Worked problems on a nanobody against a DUF433 domain protein

The target is a DUF433 domain-containing protein from Natrialbaceae, and the binder is a nanobody of 112 residues. Nothing here was tested at the bench: every structure, contact and ranking is a model's computed prediction. Residues are numbered sequentially along each chain shown, not by an antibody scheme.

Target sequence: MSTDTITLTRDADEWIAIDEATGVEARGETRTQALERLDDTVSRDDEARVVKTPETLGGKPRLEGTRIGVFTIGESIREGGQTVEEILNGYPDLSRRQVRVALEYYDDHPEAMDVIRMQRKATKYRLRSQSRAPSTEESETGA
Starting nanobody: EVQLVESGGGLVQAGGSLRLSCVASGIVIGDDLMAWYRQPPGNERDWVATIHGSTITYADSVKGRFTVSRDNAKNTLYLQMNSLEPEDTATYYCWDGDINIWGQGTLVTVSS

The two are predicted to dock like this:
């Protein structure tokens, strides 16, 4: 059965397009604009989820359907100071919704983000290959 | 100690070129999320370019003029700046986003 029904209605000075299969709405000043915005939203809304799968990014949180990690987006915006627009320009296959979902996850899971940061620090520090005696303390700092 | 150290800044005439280096010590940068930022005198810090793995993105104002590259054998991130304009005058900073550390910056002055 087709799930492609789209309803277009007028509300005051704008148009509302509704995807009946998902219930998603979009608005625009013209019919064409509302439909374009709806199509963009529906296409990306189905994939605007954070997932964790062992075979991708070592199970770290990522945007579904991509190899783009939540930590990457969150660090770029929250710590690096990039705007959402700058992220979208750099990742043209991402939607604004996907970026917002990643940011929400990032903000809602600070402990998980801290674990990722610590793991990356440990990996990126030069390991002291001259010391084979196991010590739980040797990975805390570089230099 | 973990550090990022930028170098290669200086005075250059408009239309000229400079290559900035960001040398990392205490860590292996590998395919880290890294970026170049710049802060023009008296202004806010602006994003310039980002590299993550093989993906490189640029701010609109520098596309086609600036090129980012990474040499893992030297643990160094580069910013090649061509066709420099006076509005490119700024202190340029290197950032490693995987561990959130910043370099001290290197000053680029582009004269008319």
């Amino acid at each position: 059965m087709s799930t492609d029904t789209i309803t277009l209605t007028r509300d005051a000075d704008e148009w509302i397009a509704i995807d009946e299969a998902t219930g998603v709405e979009a608005r625009g000043e013209t019919r064409t604009q509302a439909l374009e915005r709806l199509d963009d939203t529906v296409s990306r809304d189905d994939e605007a989820r954070v997932v964790k799968t062992p075979e991708t990014l070592g199970g770290k949180p990522r945007l579904e359907g991509t190899r783009i990690g939540v930590f990457t987006i969150g660090e770029s915006i929250r710590e690096g100071g990039q705007t959402v627009e700058e992220i979208l320009n750099g990742y043209p296959d991402l939607s604004r919704r996907q970026v917002r979902v990643a940011l929400e996850y990032y903000d809602d899971h600070p402990e998980a983000m801290d674990v990722i940061r610590m793991q990356r620090k440990a990996t990126k520090y030069r390991l002291r290959s001259q010391s084979r005696a196991p010590s739980t303390e040797e990975s805390e700092t570089g230099a | 100690e973990v550090q990022l150290v930028e170098s290669g800044g200086g005075l250059v005439q408009a239309g000229g070129s400079l290559r900035l280096s960001c040398v990392a010590s205490g860590i292996v940068i590998g395919d880290d999320l890294m970026a170049w930022y710049r802060q023009p005198p008296g202004n806010e810090r602006d994003w310039v370019a980002t590299i993550h793995g093989s993906t490189i993105t640029y701010a609109d104002s520098v596309k086609g003029r600036f090129t980012v590259s990474r040499d893992n054998a030297k643990n160094t991130l580069y910013l090649q700046m061509n066709s420099l304009e006076p509005e490119d005058t700024a202190t340029y900073y290197c950032w490693d986003g995987d561990i959130n550390i910043w370099g001290q910056g290197t000053l680029v002055t582009v004269s008319s």

In the predicted complex, the starting nanobody meets helices and a short loop of the target. Its CDR3 has Trp95 against target Glu75, Ser76, Glu79 and Gly80, while Asn100 hydrogen-bonds to Glu79. Asp98 forms salt bridges with target Arg120 and Lys124, and Ile99 rests on Lys121. From CDR1, Asp32 also pairs with Lys124, Ile27 touches Lys124 and Tyr125, and Leu33 touches Thr72. In CDR2, Thr50 hydrogen-bonds to Gln82. The site is therefore acidic on one side and basic on the other. This design is the first baseline, and each variant below is compared with the baseline of its moment.

Problem: Gly97 lies in CDR3, between Asp96 and Asp98. The change is Gly97Leu. How does the variant compare?

Solution: It ranks far lower, and the baseline stands. Gly97 makes only slight contact with target Phe71 and Glu75, and with Leu97 the model no longer places the binder with confidence. A likely reason is size, since glycine has no side chain and leucine needs room for one.

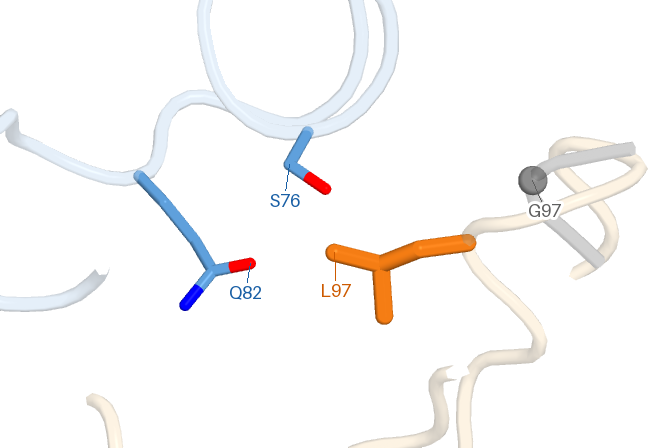
Gly97Leu, with the old side chain in gray, the new one in orange and target residues Ser76 and Gln82 in blue. Throughout, dashed lines are the polar contacts of just the one model drawn; the description keeps to bonds found in a majority of the models.

Problem: Asp32 is in CDR1. The change is Asp32Thr, which trades an acid for a small, uncharged polar residue. Does the interface tolerate it?

Solution: The variant ranks higher and becomes the baseline, so Thr32 is carried forward. Asp32 had a salt bridge with target Lys124; Thr32 keeps a hydrogen bond and contact with that lysine, and the binder's Asp96 gains a salt bridge to it. Perhaps one acid fewer eases repulsion among the binder's own aspartates here.

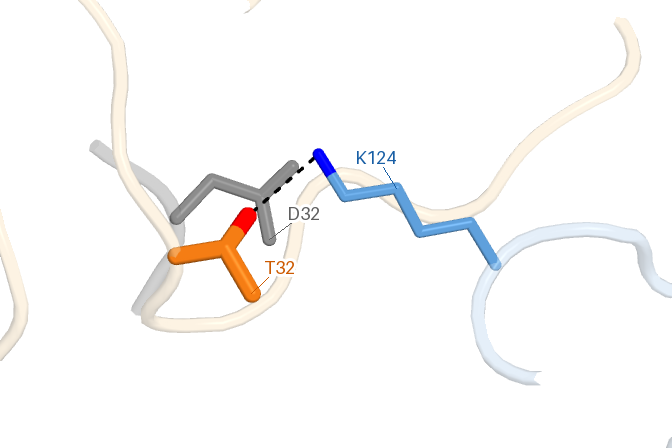
Asp32Thr beside target Lys124.

Problem: Two changes come together, Thr55His in CDR2 and Ile99Pro in CDR3. What is the combined effect?

Solution: The pair is predicted to be strongly deleterious, and the baseline is kept. Thr55 only grazes target Tyr91, whereas Ile99 sits against Lys121; neither replacement can be placed reliably. Proline's rigid backbone may disturb CDR3, but the two changes were not separated.

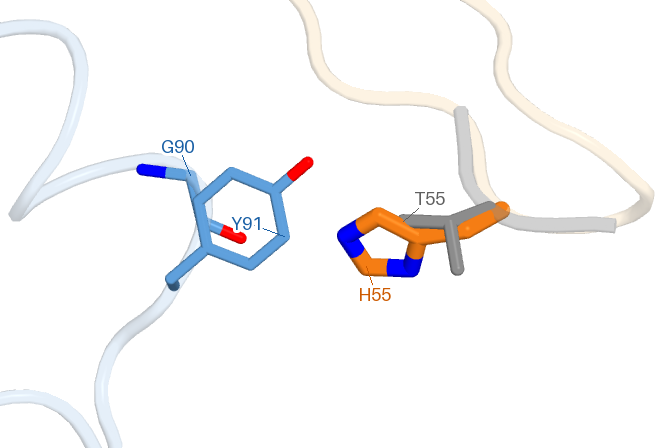
Thr55His laid onto the earlier design's pose, with target Gly90 and Tyr91.

Problem: Position 97 in CDR3 is changed again, this time to an aromatic residue: Gly97Phe. Does a flat ring fare well here?

Solution: This variant is far inferior by the score, so Gly97 remains. The glycine's light contact with target Phe71 and Glu75 gives way to a model without a trustworthy binding arrangement. As with leucine, the bulk of the new side chain is the simplest suspect.

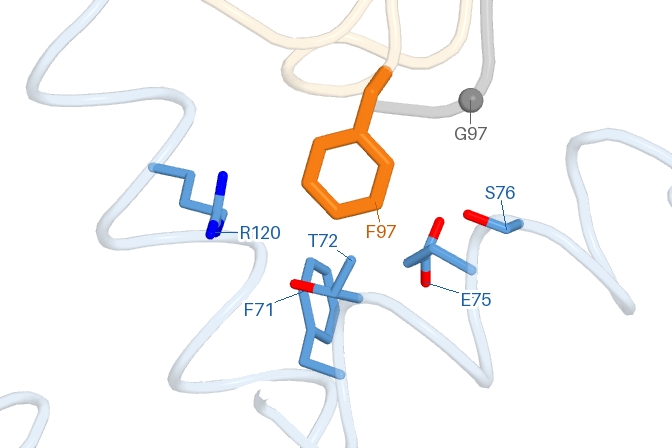
Gly97Phe, with target Phe71, Thr72, Glu75, Ser76 and Arg120.

Problem: CDR3 takes two changes at once, Gly97Arg and Asn100Glu. Where does the variant rank?

Solution: Far lower, leaving the baseline as it was. Asn100 had hydrogen-bonded to target Glu79, and the model finds no dependable placement for the double variant. Glu100 would bring an acid towards an acid, which plausibly hurts, though Arg97 may share the blame.

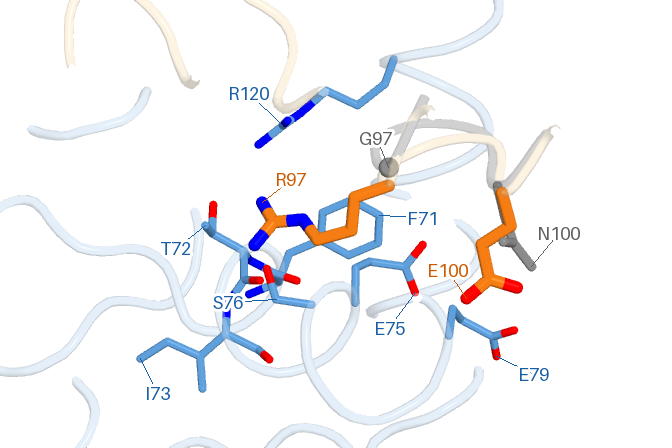
Gly97Arg and Asn100Glu laid onto the earlier design's pose, with target Phe71, Thr72, Ile73, Glu75, Ser76, Glu79 and Arg120.

Problem: One change falls in CDR1, Ile27Trp, and another in CDR3, Asp98Gly. Is the pair beneficial, neutral or deleterious?

Solution: It is predicted to be severely deleterious, and neither change is kept. Ile27 had touched target Lys124 and Tyr125, while Asp98 had salt bridges with Arg120 and Lys124. The variant's pose is too uncertain to read. Losing the acid opposite two basic residues could explain the drop, but the larger Trp27 is not excluded.

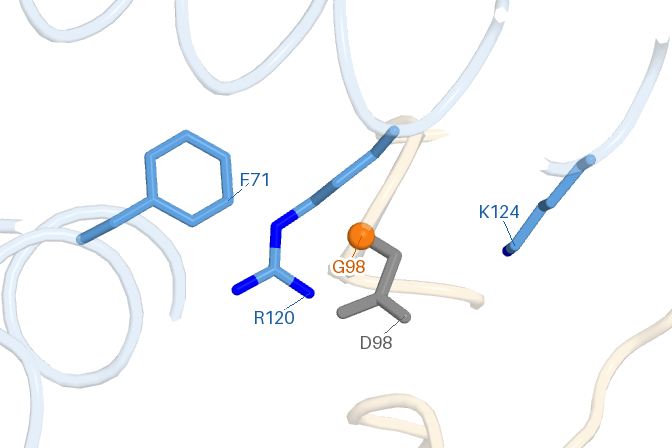
Asp98Gly, with target Phe71, Arg120 and Lys124.

Problem: The next pair is Gly26Asn in CDR1 and His52Lys in CDR2. How does it compare with the baseline?

Solution: It ranks higher, and Asn26 and Lys52 join Thr32 in the new baseline. Asn26 now rests on target Tyr125, which Gly26 only brushed. Lys52 keeps His52's contact with Thr72, despite lying near the like-charged Arg120. Elsewhere, Val28 gains contact with Lys124 and the binder's Asn75 with Arg128, while Asp60 loses a hydrogen bond to Asn89. Asn26 offers a side chain where glycine had none, which may help, but the gain belongs to the pair.

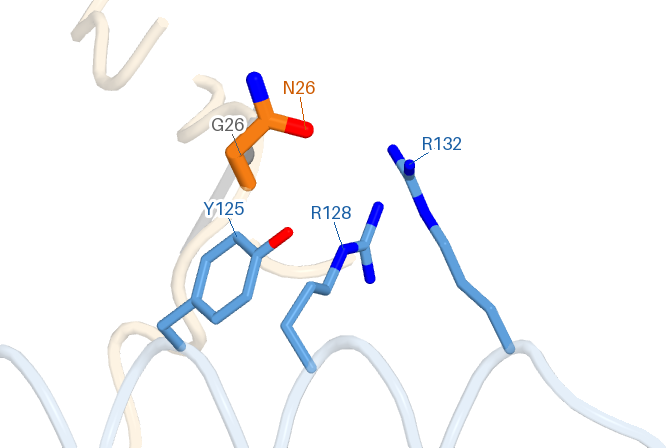
Gly26Asn, with target Tyr125, Arg128 and Arg132.

Problem: Thr32Val in CDR1 is combined with Trp95His in CDR3. Does the new baseline absorb both?

Solution: No; the variant is far inferior by the score and is dropped. Thr32 had hydrogen-bonded to target Lys124, and Trp95 had covered Glu75, Ser76, Glu79 and Gly80. With both replaced, no binding arrangement is predicted with confidence. Valine cannot make the side-chain hydrogen bond and histidine is smaller than tryptophan, so either could contribute.

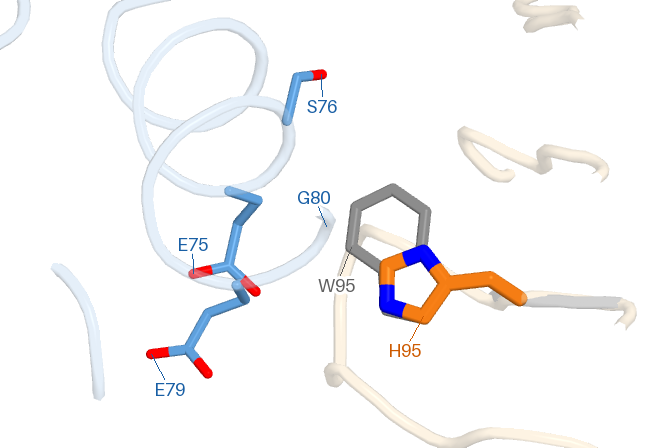
Trp95His laid onto the earlier design's pose, with target Glu75, Ser76, Glu79 and Gly80.

Problem: Asp98 in CDR3 is shortened to a methyl group: Asp98Ala. What follows when this is the only change?

Solution: The variant ranks far lower, and Asp98 stays. That aspartate had salt bridges with target Arg120 and Lys124, and without it the predicted complex loses its definition. With Thr32 in CDR1, removing Asp98 leaves neither position with an acid for this basic patch, a plausible cause.

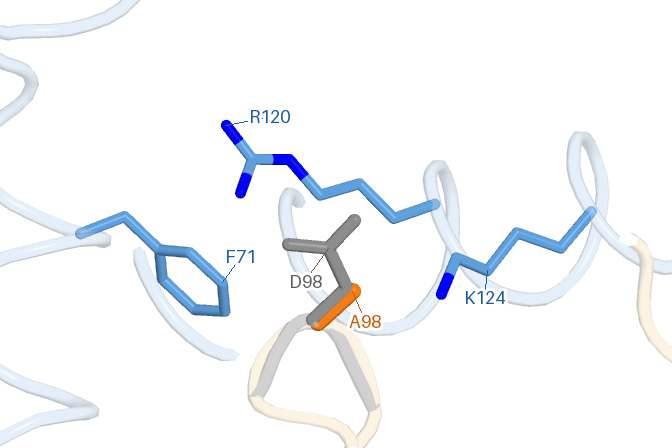
Asp98Ala laid onto the earlier design's pose, with target Phe71, Arg120 and Lys124.

Problem: Thr57Tyr in CDR2 is joined by Trp95Thr in CDR3. Is the result superior or inferior?

Solution: Markedly inferior, so the baseline is unchanged. Thr57 had touched target Gly90, and Trp95 had covered Glu75, Ser76, Glu79 and Gly80; the model cannot settle the replacements. Threonine is far smaller than tryptophan, so lost coverage is a reasonable inference, though Tyr57 may also matter.

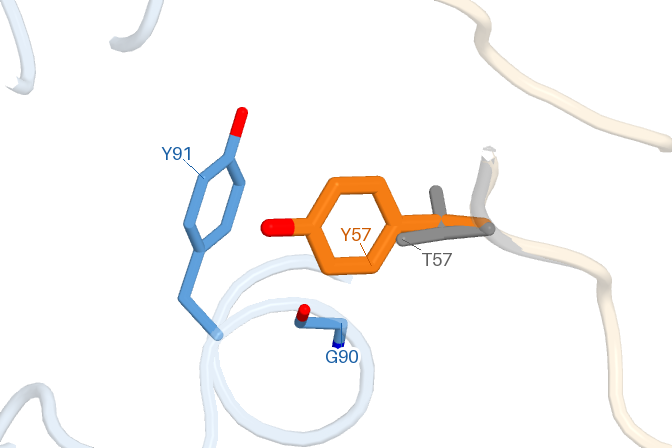
Thr57Tyr laid onto the earlier design's pose, with target Gly90 and Tyr91.

Problem: Trp95 in CDR3 is exchanged for another aromatic residue, with nothing else altered: Trp95Tyr. Is aromaticity enough?

Solution: Evidently not in this model, as the variant ranks far lower and Trp95 is retained. The tryptophan's contacts with target Glu75, Ser76, Glu79 and Gly80 are not replaced by any confident arrangement. Tyrosine's smaller ring system may cover too little of this surface.

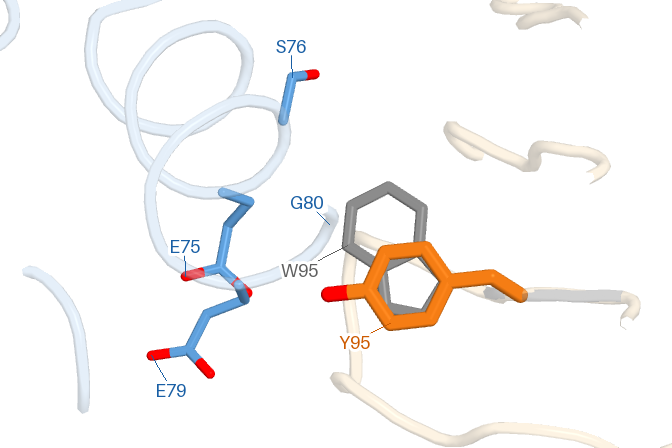
Trp95Tyr laid onto the earlier design's pose, with target Glu75, Ser76, Glu79 and Gly80.

Problem: Position 32 in CDR1 returns to its original acid, Thr32Asp, while Asn26 and Lys52 stay in place. Does the acid suit this baseline?

Solution: The change is predicted to be strongly deleterious, and Thr32 stays. Asp32 does form a salt bridge with target Lys124, but three contacts vanish: Val28 with Lys124, Lys52 with Thr72, and Asn75 with Arg128. Asp98 is still present, so repulsion between acids could again be at work.

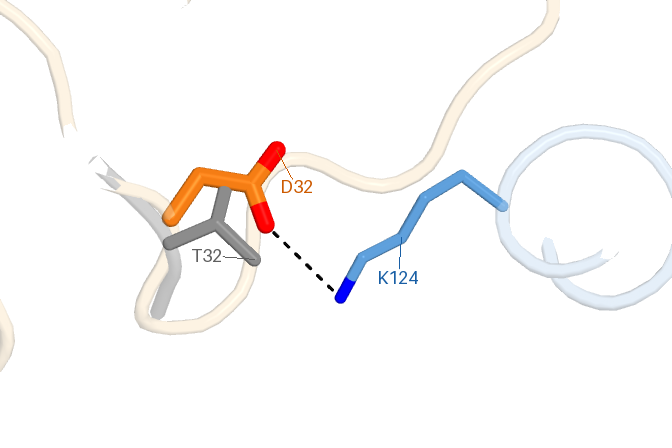
Thr32Asp beside target Lys124.

Problem: Asn100 in CDR3 becomes an acid of nearly the same size: Asn100Asp. Does so small a change register?

Solution: It registers heavily: the variant ranks far lower, and Asn100 is kept. Asn100 had hydrogen-bonded to target Glu79, and the aspartate version has no reliable pose. Because size hardly changes, repulsion between Asp100 and Glu79 is the likeliest reason.

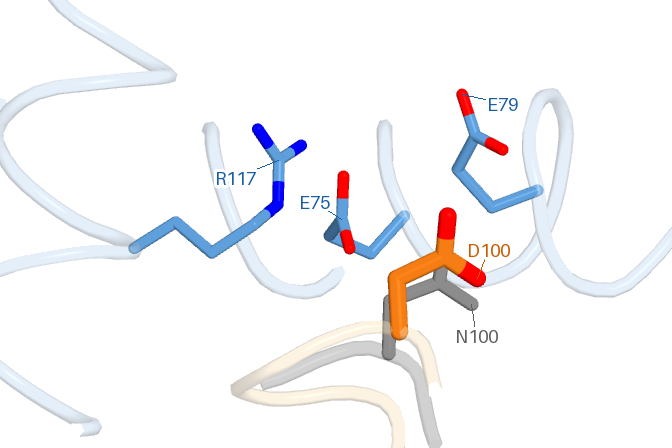
Asn100Asp, with target Glu75, Glu79 and Arg117.

Problem: In CDR3, Asp98Glu lengthens an acid and Asn100Arg introduces a base. How do they do together?

Solution: The pair ranks far lower and is not adopted. Arg100 gains salt bridges with target Glu75 and Glu79 but lies close to the like-charged Arg117. Glu98 holds Arg120 and loses Lys124. The whole pose shifts, and Asn75 and Trp102 lose their contacts with Arg128 and Gly80. New salt bridges evidently do not offset these losses in the model, though which change is responsible stays open.

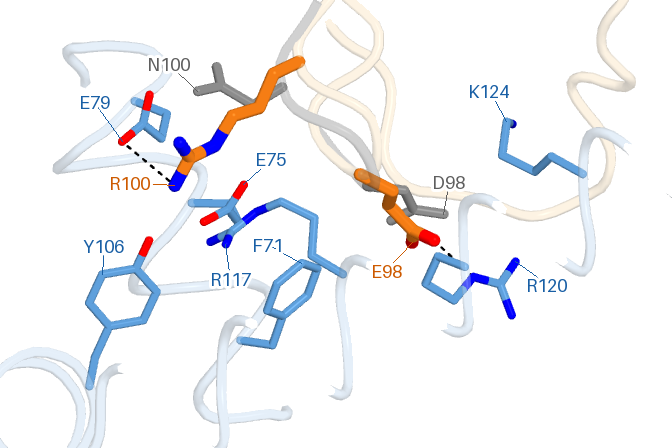
Asp98Glu and Asn100Arg, with target Phe71, Glu75, Glu79, Tyr106, Arg117, Arg120 and Lys124.

Problem: Leu33Tyr in CDR1 is paired with Thr57Ala in CDR2. Where does this variant land?

Solution: Far below the baseline, which is retained. Leu33 had rested on target Thr72 and Thr57 on Gly90, and neither contact survives in a pose the model trusts. Tyrosine is bulkier and more polar than leucine, which may not suit the spot, but Ala57 cannot be cleared.

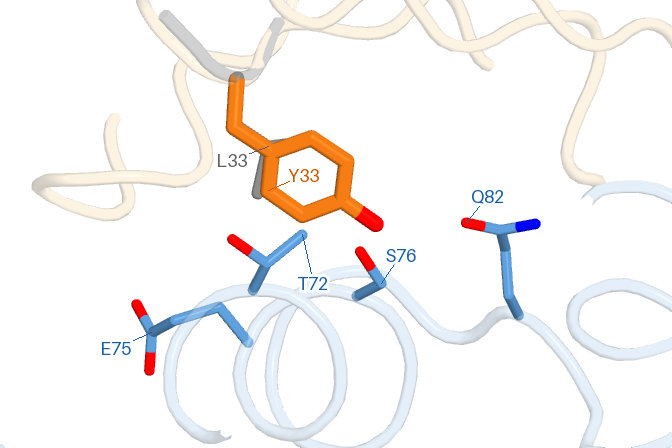
Leu33Tyr laid onto the earlier design's pose, with target Thr72, Glu75, Ser76 and Gln82.

Problem: Val28Asp in CDR1 is combined with Gly97Ser in CDR3. Does an acid near basic residues pay off?

Solution: Not here; the pair is far inferior by the score, and the baseline holds. Val28 had touched target Lys124, Leu127 and Arg128, besides a backbone hydrogen bond with Lys124, whereas the variant yields no clear pose. Charge alone would seem to favor Asp28, so the contacts do not readily explain the result.

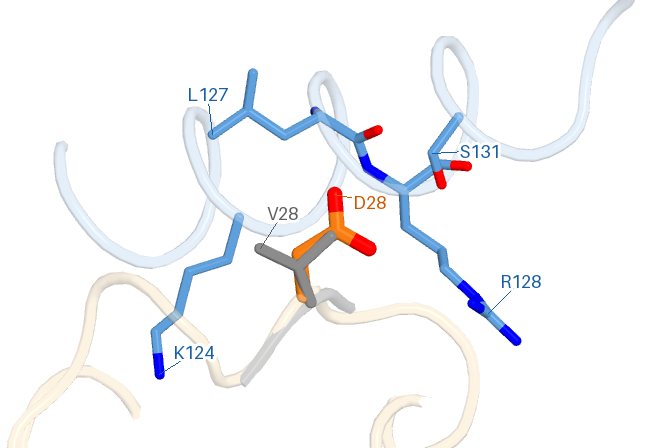
Val28Asp laid onto the earlier design's pose, with target Lys124, Leu127, Arg128 and Ser131.

Problem: Two changes already seen singly are now made together: Thr32Asp in CDR1 and Asp98Ala in CDR3. Does the combination behave like its parts?

Solution: It does not: the variant ranks higher and becomes the baseline. Asp32 now forms salt bridges with both target Arg120 and Lys124, taking over the pairing Asp98 had, while Ala98 makes only faint contact. Val2 gains contact with Tyr125, Ile99 with Lys124, and the backbone of Ile29 a hydrogen bond to Lys124. It seems that one acid shared between positions 32 and 98 serves better than two or none.

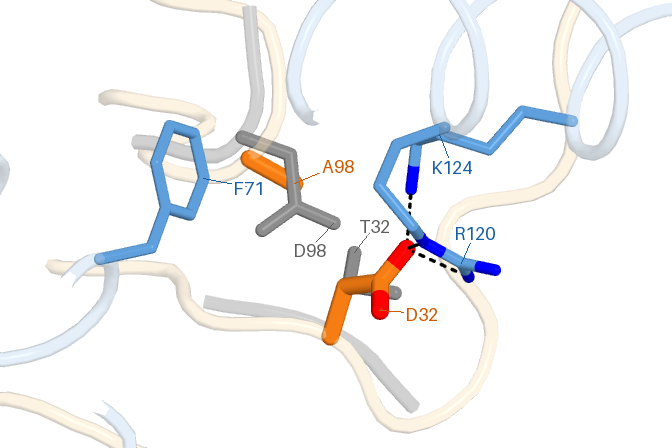
Thr32Asp and Asp98Ala, with target Phe71, Arg120 and Lys124.

This last variant is the overall best, and it ranks far higher than the starting design. It differs from the start by Gly26Asn, His52Lys and Asp98Ala; position 32 is aspartate again.

Final nanobody: EVQLVESGGGLVQAGGSLRLSCVASNIVIGDDLMAWYRQPPGNERDWVATIKGSTITYADSVKGRFTVSRDNAKNTLYLQMNSLEPEDTATYYCWDGAINIWGQGTLVTVSS

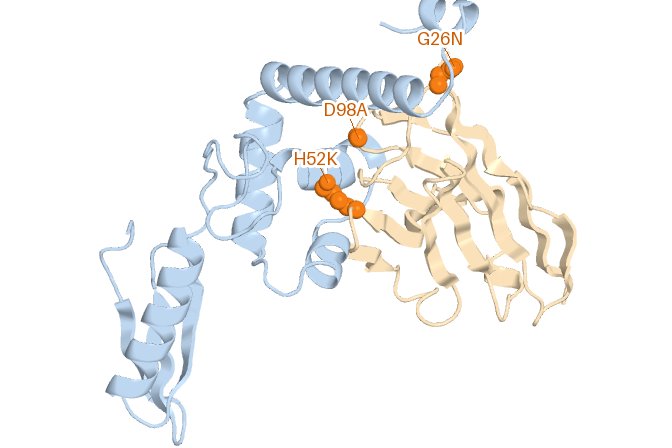
The whole final complex, with the target in pale blue, the binder in pale orange and the side chains that differ from the start as orange spheres.

What does this target want from a binder? The predictions favor a large aromatic at position 95, over target Glu75, Ser76, Glu79 and Gly80. Tyrosine alone fails there, and histidine and threonine fail in company, so tryptophan is the safe choice. Next to it, position 100 calls for a neutral polar side chain: asparagine hydrogen-bonds to Glu79, aspartate alone is heavily penalized, and glutamate and arginine do poorly within pairs.

Against target Arg120 and Lys124, the predictions favor an acid at either position 32 or position 98, with an uncharged residue at the other. Asp32 with Ala98 ranks best, and Thr32 with Asp98 also works, so these positions should be altered together. Position 97 is best left as glycine, since leucine and phenylalanine each fail alone.

Other advice is less certain. Apolar Val28, Leu33 and Ile99 are worth keeping, although their replacements were tried only in pairs. Asn26 and Lys52 came in together, so their separate worth is unknown. What to avoid is clearer: acids facing Glu79, bulk at position 97, and any trimming of Trp95.